# Shaping a minibinder against a FeoA-like protein

The target is a ferrous iron transporter FeoA-like domain-containing protein from Pseudomonadota. The site is a surface built from helices, short stretches of strand and the loops around them.

Target sequence: MFGQQGLSHHVGHEPPTMSSPPVKGFPLMMADEGAHLRIVALHGGKGLTTRLTELGLNVGSEVRVLQRQGGGLLIARGESRIALGGGMAAKIQVAPLG

Starting binder, 94 residues: SEEDFDDIFNFEDLRRIVLYIQEKVKEYGEDYIEQIPYKKNFIKLVEDFLKRNSKKYGKFAGKFRRKLNKAKSIKEYLKILKEFMKEYLKEEEQ

Co-folded model of the target and the binder:
């Protein structure tokens, strides 16, 4: 893994210690397996919003990343399991619960 | 609209993530990115993107994969990615 050798190999998940930036969250596609997250913003139009609503996902939804797979993610919302393609997951902004 | 609904991770998705990370490095320094758990996932996304596009961008993608493999910091990694994205856009204009 190139990045682990050229960058720190392991760090804890911590929010910034400085004053909060105006940019909310981070892309869901970057989240680690096991992360507990809340959807805080969507980067997309009405089509993305409609599709996510059909999947039961909205701004404010709490999700957990179950697996990273096939260029996308498997997430849990409550007892439901939802497979997201990488393109959709990249357009969803999330923040750690906590 | 409907074009924003794409299951496949594409160049625009990569560009948005790179700009997000660059903004965070600019505001909080490299320590922010070095300490967050998603750094390895970002690097894997980049590698997967370059592999998926290697047929279309063959030697071009190989050049940048080699440069990225030699990067020693997240700032250097992001600089190389920005060069890639500029050249990618020029290739699309042809």
């Amino acid at each position: 893994m190139f990045g682990q050798q050229g960058l720190s190999h392991h760090v804890g998940h911590e929010p910034p210690t400085m004053s909060s930036p105006p940019v909310k969250g981070f892309p869901l596609m970057m989240a680690d397996e096991g992360a507990h997250l809340r959807i805080v913003a969507l980067h997309g139009g009405k089509g993305l919003t409609t599709r996510l609503t059909e999947l039961g996902l909205n701004v404010g939804s709490e999700v957990r990343v179950l697996q990273r797979q096939g260029g996308g993610l498997l997430i849990a919302r409550g007892e439901s399991r939802i497979a997201l393609g990488g393109g959709m997951a990249a357009k969803i902004q999330v923040a750690p619960l906590g | 609209s409907e074009e924003d609904f794409d299951d496949i991770f594409n160049f625009e998705d990569l560009r948005r993530i790179v700009l997000y990370i660059q903004e965070k490095v600019k505001e909080y320094g490299e320590d922010y990115i070095e300490q967050i758990p998603y750094k390895k996932n970002f690097i894997k996304l980049v590698e997967d993107f370059l592999k998926r596009n290697s047929k279309k961008y063959g030697k071009f993608a190989g050049k940048f994969r080699r440069k990225l493999n030699k990067a020693k910091s997240i700032k250097e990694y992001l600089k190389i990615l920005k060069e890639f994205m500029k050249e990618y856009l020029k290739e699309e204009e042809q």

All structures and outcomes here are computed, coming from a model that predicts and scores the interface, and none has been checked by experiment. Each variant is made from the best design so far and compared with it. Residues belong to the binder unless marked as the target's.

## Helix 1 and its surroundings

What does Phe9→Tyr/Asp13→Pro/Tyr32→Gln do to the starting design?

The variant scores far below it and cannot be placed reliably on the target. Originally, loop residue Phe9 rests on target Gly86 and Ala90, Asp13 forms a salt bridge with target Lys91, and Tyr32 has no steady contact. Proline removes that charge and may distort helix 1, though no swap is tested alone.

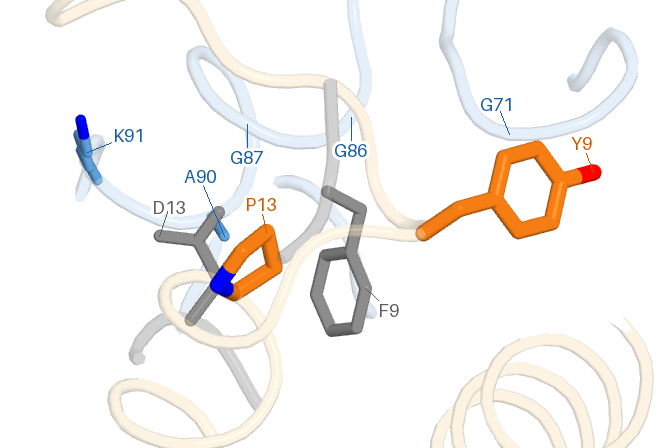
Asp13→Pro/Phe9→Tyr near target Gly86, Ala90 and Lys91, with old side chains gray, new ones orange and target residues blue. The close-ups each come from a single predicted structure, whose polar contacts are dashed; a bond that most other predictions lack is treated as absent in the text.

How does Ile17→Leu/Ile21→Gly fare in helix 1?

It scores far below the start, with no dependable pose. Both isoleucines lie against target Met30, and Ile17 also meets target Pro27. Glycine removes a side chain and favors helices poorly, so packing and fold may both suffer.

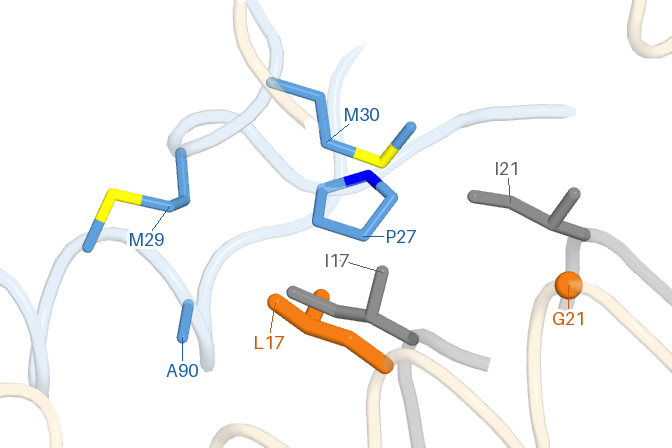
Ile17→Leu/Ile21→Gly beside target Pro27, Met29 and Met30.

What about Lys39→Arg/Ile74→Val, in helices 3 and 5?

This pair scores below the start. Position 39 has no steady contact either way, and valine loses Ile74's faint touch on target Leu7. The binder shifts and Phe5 leaves target Met88, a change the local contacts do not explain.

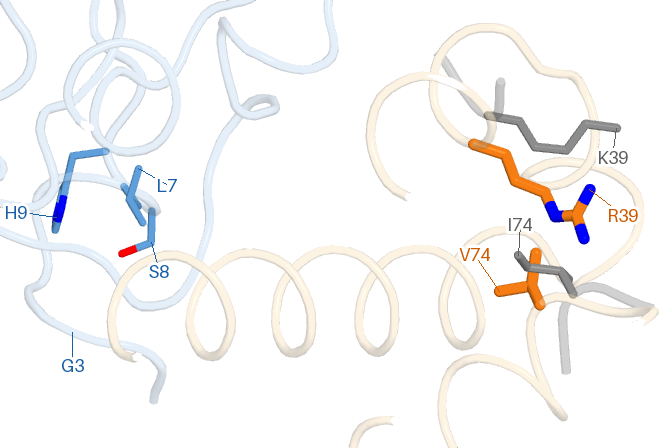
Lys39→Arg/Ile74→Val with target Leu7, Ser8 and His9.

Where does Tyr38→Ser/Leu68→Met land?

It scores about level with the start and is not kept. Serine gives up loop residue Tyr38's contacts with target Phe26 and Met30, while position 68 in helix 4 stays off the interface. In the shifted pose Pro37 reaches target Met30, perhaps compensating.

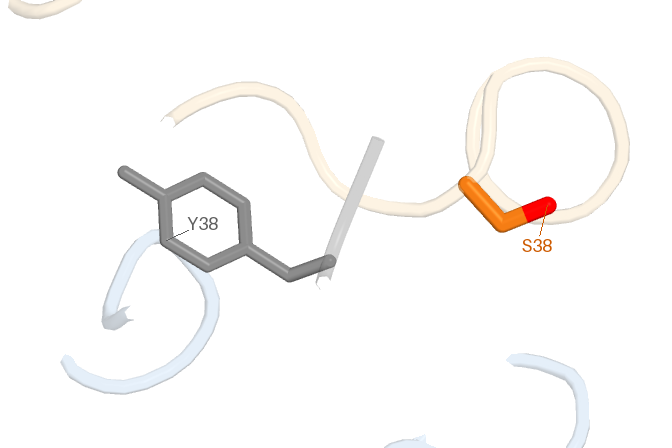
Tyr38→Ser, with the old binder laid onto the new pose and no target residue close enough to draw.

## The N-terminal loop and helix 1

What follows from Phe5→Trp/Phe9→His/Arg16→Gln?

The variant scores far below the start, and its placement is uncertain. Beforehand, loop residue Phe5 touches target Gly47, Arg51 and Met88, and Arg16 leans on target His43. Tryptophan may be too bulky, or histidine too polar for Phe9's patch.

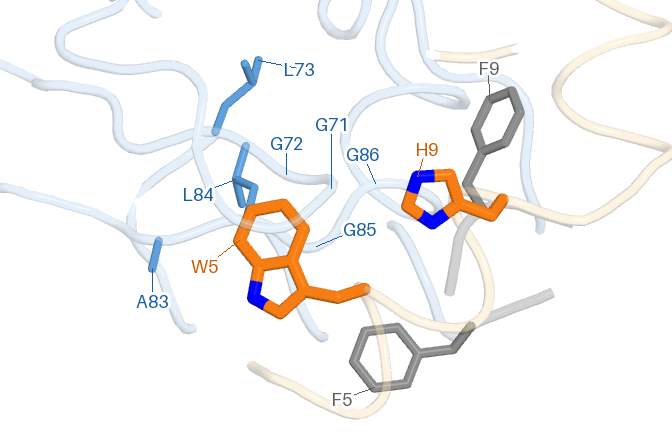
Phe5→Trp/Phe9→His, laid onto the earlier pose, near target Leu84, Gly85 and Gly86.

How does Asp6→Leu/Tyr20→Leu compare?

It scores above the start and becomes the best design so far. Where Asp6 only grazed the surface, Leu6 packs against target Arg51, Met88 and Lys91 and makes a backbone hydrogen bond with that methionine. Leucine plausibly suits the long carbon stems of these side chains. In helix 1, Leu20 keeps target Pro27 but gives up target Gly25 and Phe26. The pose shifts, bringing Phe42 onto target Met30. Neither swap can take sole credit.

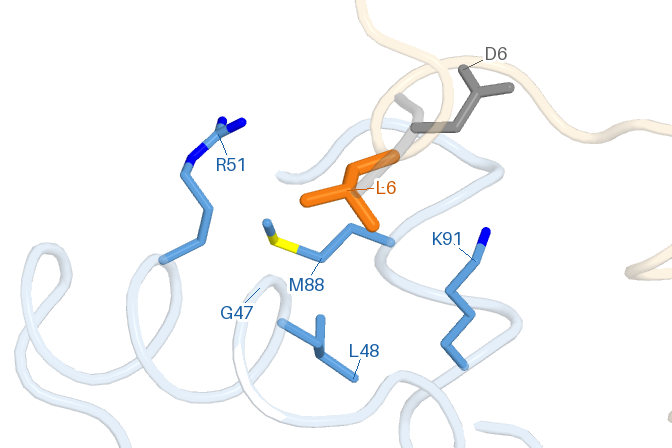
Asp6→Leu among target Arg51, Met88 and Lys91.

With both leucines carried forward, what does Asp7→Glu/Ile17→Met/Leu45→Phe do?

It scores far below the best design so far and finds no reliable pose. Asp7 had a salt bridge to target Arg51 and a backbone bond to target Gly86. Ile17 touched target Pro27, and Leu45 in helix 3 touched target Met29. Each replacement is longer or bulkier, suggesting a problem of fit.

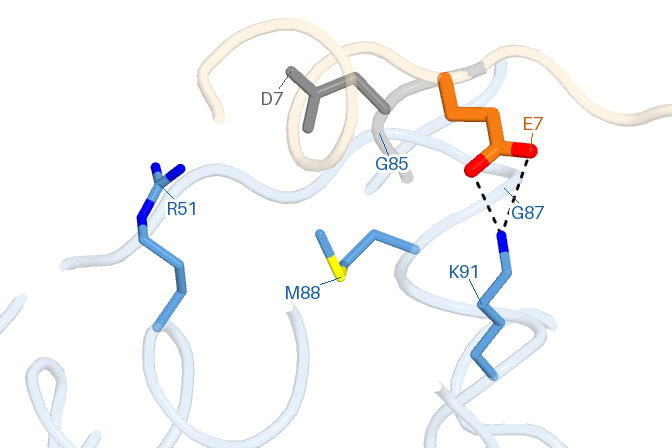
Asp7→Glu near target Arg51, Gly85 and Gly87.

And Phe9→Trp/Asp13→Ser/Leu20→Asn?

These swaps score far below the best design so far. Trp9 reaches target Met29 and Gly71 but leaves target Ala90, Ser13 loses the salt bridge, and Asn20 trades target Pro27 for a hydrogen bond to target His43. Leu6 also loses its backbone bond, so the new contacts apparently fail to repay the old.

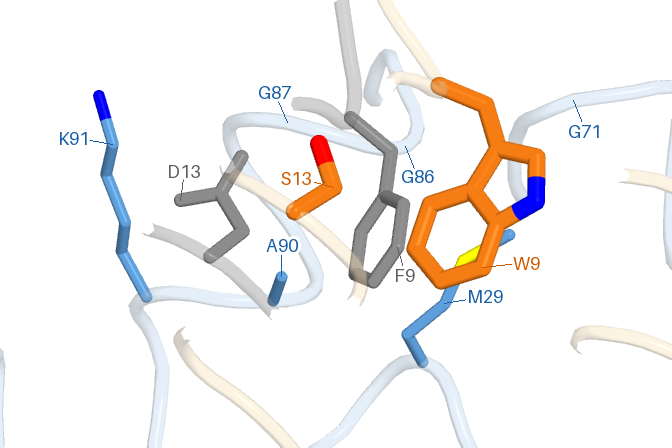
Phe9→Trp/Asp13→Ser with target Met29, Gly71, Ala90 and Lys91.

## The face formed by helices 1 to 3

What happens with Ile17→Arg/Asn41→Met?

The pair scores far below the best design so far, without a trustworthy pose. Arginine puts a charge where Ile17 met nonpolar target Pro27. Asn41, in helix 3, hydrogen-bonds to the backbone of target Met30, which a methionine side chain cannot replicate. Either change could be responsible.

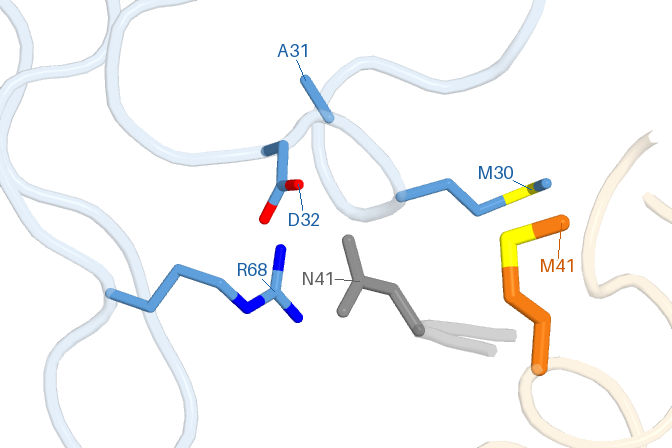
Asn41→Met, laid onto the earlier pose, beside target Met30, Asp32 and Arg68.

How does Phe9→Val/Arg16→Ala/Asn41→Leu turn out?

It also scores far below, with its placement unresolved. The swaps remove Phe9's ring and the groups through which Arg16 and Asn41 bond to the backbone at target Ala90 and Met30, respectively. Their separate costs are unknown.

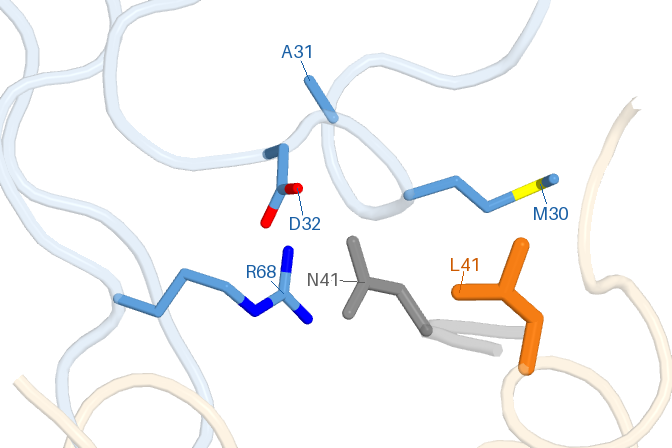
Asn41→Leu, laid onto the earlier pose, near target Met30, Asp32 and Arg68.

What comes of Asp13→Tyr/Arg16→Gln/Pro37→Ile?

The variant scores below the best design so far and docks differently. Tyr13 and Gln16 settle on target Val23, while loop residue Ile37 keeps target Phe26 and adds target Met30. Losing the polar links to target Ala90 and Lys91 may let helix 1 move.

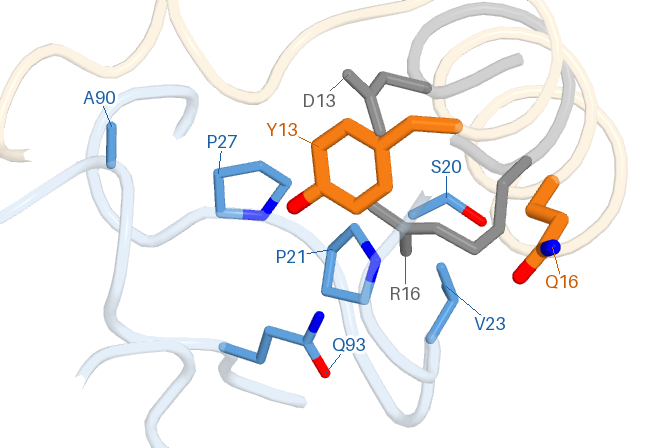
Asp13→Tyr/Arg16→Gln near target Val23 and Ala90, with the old binder laid onto the new pose.

Where does Ile17→Thr/Gln35→Met stand?

It scores far below the best design so far. Smaller, more polar Thr17 only brushes target Pro27 and Ala90, the pose shifts, and Leu6 loses its backbone bond. Position 35 in helix 2 has no steady contact before or after, making threonine the likelier cause, though unproven.

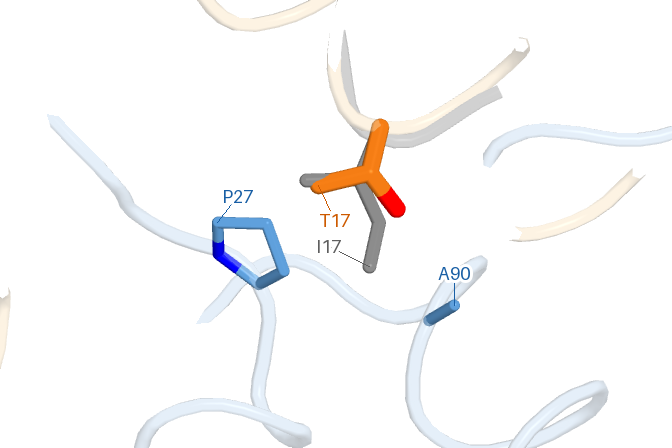
Ile17→Thr beside target Pro27 and Ala90, with the old binder laid onto the new pose.

## The two ends of the interface

What does Leu6→Ile/Asp7→Trp do in the N-terminal loop?

It scores far below the best design so far, and no clear pose emerges. Both positions had backbone bonds, to target Met88 and Gly86. Isoleucine's branch near the backbone or tryptophan's bulk might disturb this close pairing.

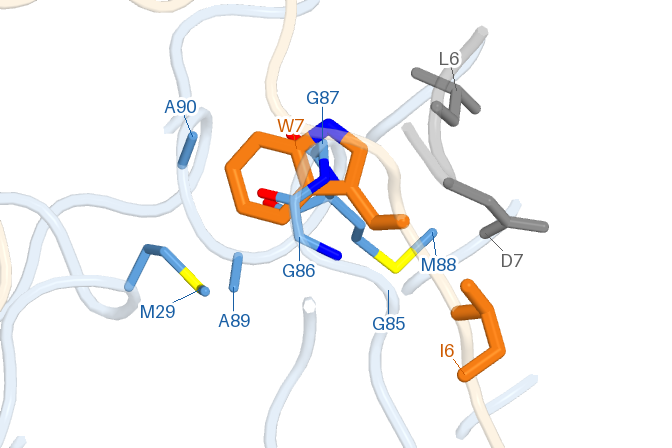
Leu6→Ile/Asp7→Trp, laid onto the earlier pose, along target Gly86, Gly87 and Met88.

How does Asp7→Arg/Lys24→Asn/Gln35→Met fare?

It scores above the best design so far, and all three swaps are carried forward. Arg7 gives up the salt bridge and sits near the like charge of target Lys91, yet bonds backbone to backbone with target Gly86 and Gly87. In helix 1, Asn24 replaces a glancing contact with hydrogen bonds to the backbone of target Val23 and Gly25. Met35 now lies against target Lys24, Gly25, Phe26 and Pro96.

As the pose shifts, Leu6 loses its backbone bond, but Phe5 gains target Leu52, Leu55 and Leu84. The added packing and hydrogen bonds may outweigh the charge penalty. Met35 made no steady contact alongside Thr17, so its role seems to depend on context.

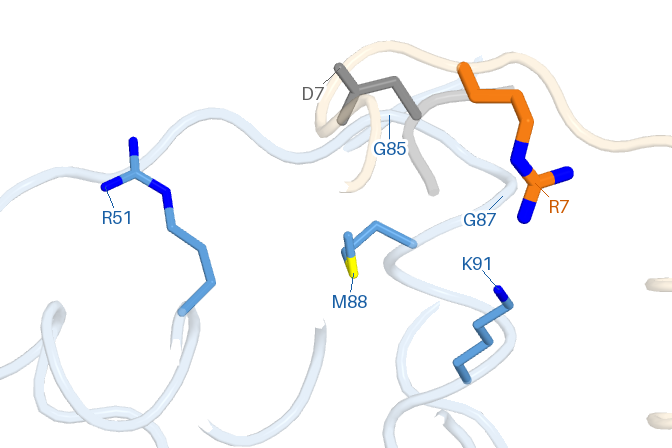
Asp7→Arg near target Arg51, Gly87 and Lys91.

What about Arg16→Asn/Val25→Ile/Ser73→Asn?

The variant scores roughly even with the best design so far and is set aside. Asn16 drops both the packing and the like-charge encounter with target Lys91, effects that may cancel. Positions 25 and 73 remain off the interface, while Glu2 picks up target Gly45 and Leu48.

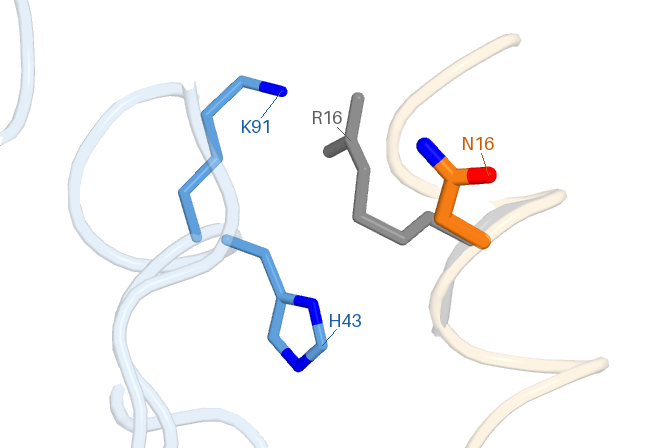
Arg16→Asn with target His43 and Lys91.

How does Phe5→Asp/Asn24→Lys compare?

It scores far below the best design so far. Asp5 retains only target Met88, losing the leucines, target Arg51 and a backbone bond to target Gly85. A carboxylate probably suits this greasy patch poorly, but Lys24 also forfeits Asn24's hydrogen bonds, so the blame cannot be divided.

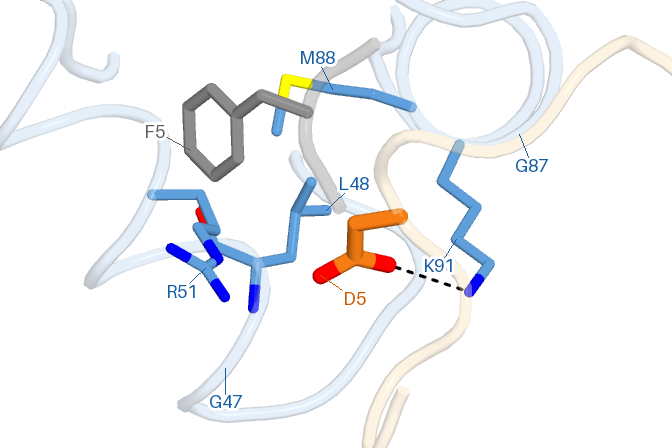
Phe5→Asp near target Leu48, Arg51 and Met88, with the old binder laid onto the new pose.

What does Ile21→Tyr/Glu23→Arg bring to helix 1?

This pair scores far below the best design so far. Tyr21 meets target Pro27 instead of target Met30, and Arg23 loses Glu23's contact with target Pro22. Asn24's bond to target Val23 also goes, suggesting that the larger side chains unseat the helix.

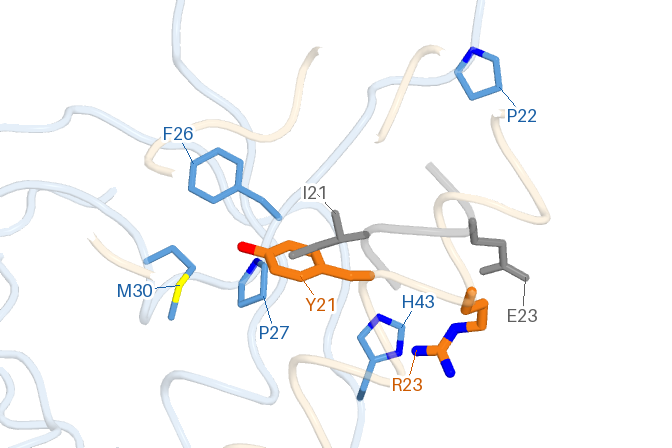
Ile21→Tyr/Glu23→Arg beside target Pro22, Pro27 and Met30.

## The whole interface

The overall best design carries Asp6→Leu/Asp7→Arg/Tyr20→Leu/Lys24→Asn/Gln35→Met. It scores far above the start, with a confidently predicted interface.

Final sequence: SEEDFLRIFNFEDLRRIVLLIQENVKEYGEDYIEMIPYKKNFIKLVEDFLKRNSKKYGKFAGKFRRKLNKAKSIKEYLKILKEFMKEYLKEEEQ

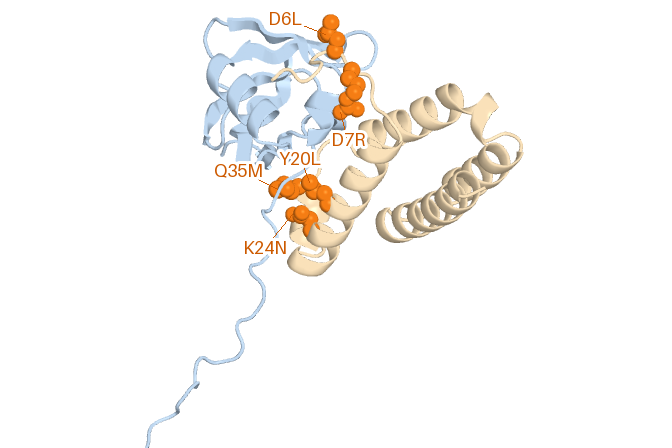
The final complex, with the target pale blue, the binder pale orange and side chains that differ from the start as orange spheres.

The predictions favor a loop that sets Phe5 among target Leu52, Leu55, Leu84 and Met88, pairs its backbone with target Gly85 to Gly87, and rests Phe9 on target Gly86 and Ala90. They also favor nonpolar cover for target Phe26, Pro27, Met29 and Met30, supplied by residues including Ile17, Ile21, Met35 and Leu45. Short amides at positions 24 and 41 bond to the target's backbone.

Salt bridges appear less essential, since the final design has none, and Arg16 seems replaceable there. The predictions argue against a charge at position 5, tryptophan in the N-terminal loop, or helix breakers in helix 1. Every variant altering Phe9, Ile17, Ile21 or Asn41 scores far below its parent, so these are best left in place, although each was only changed alongside other swaps.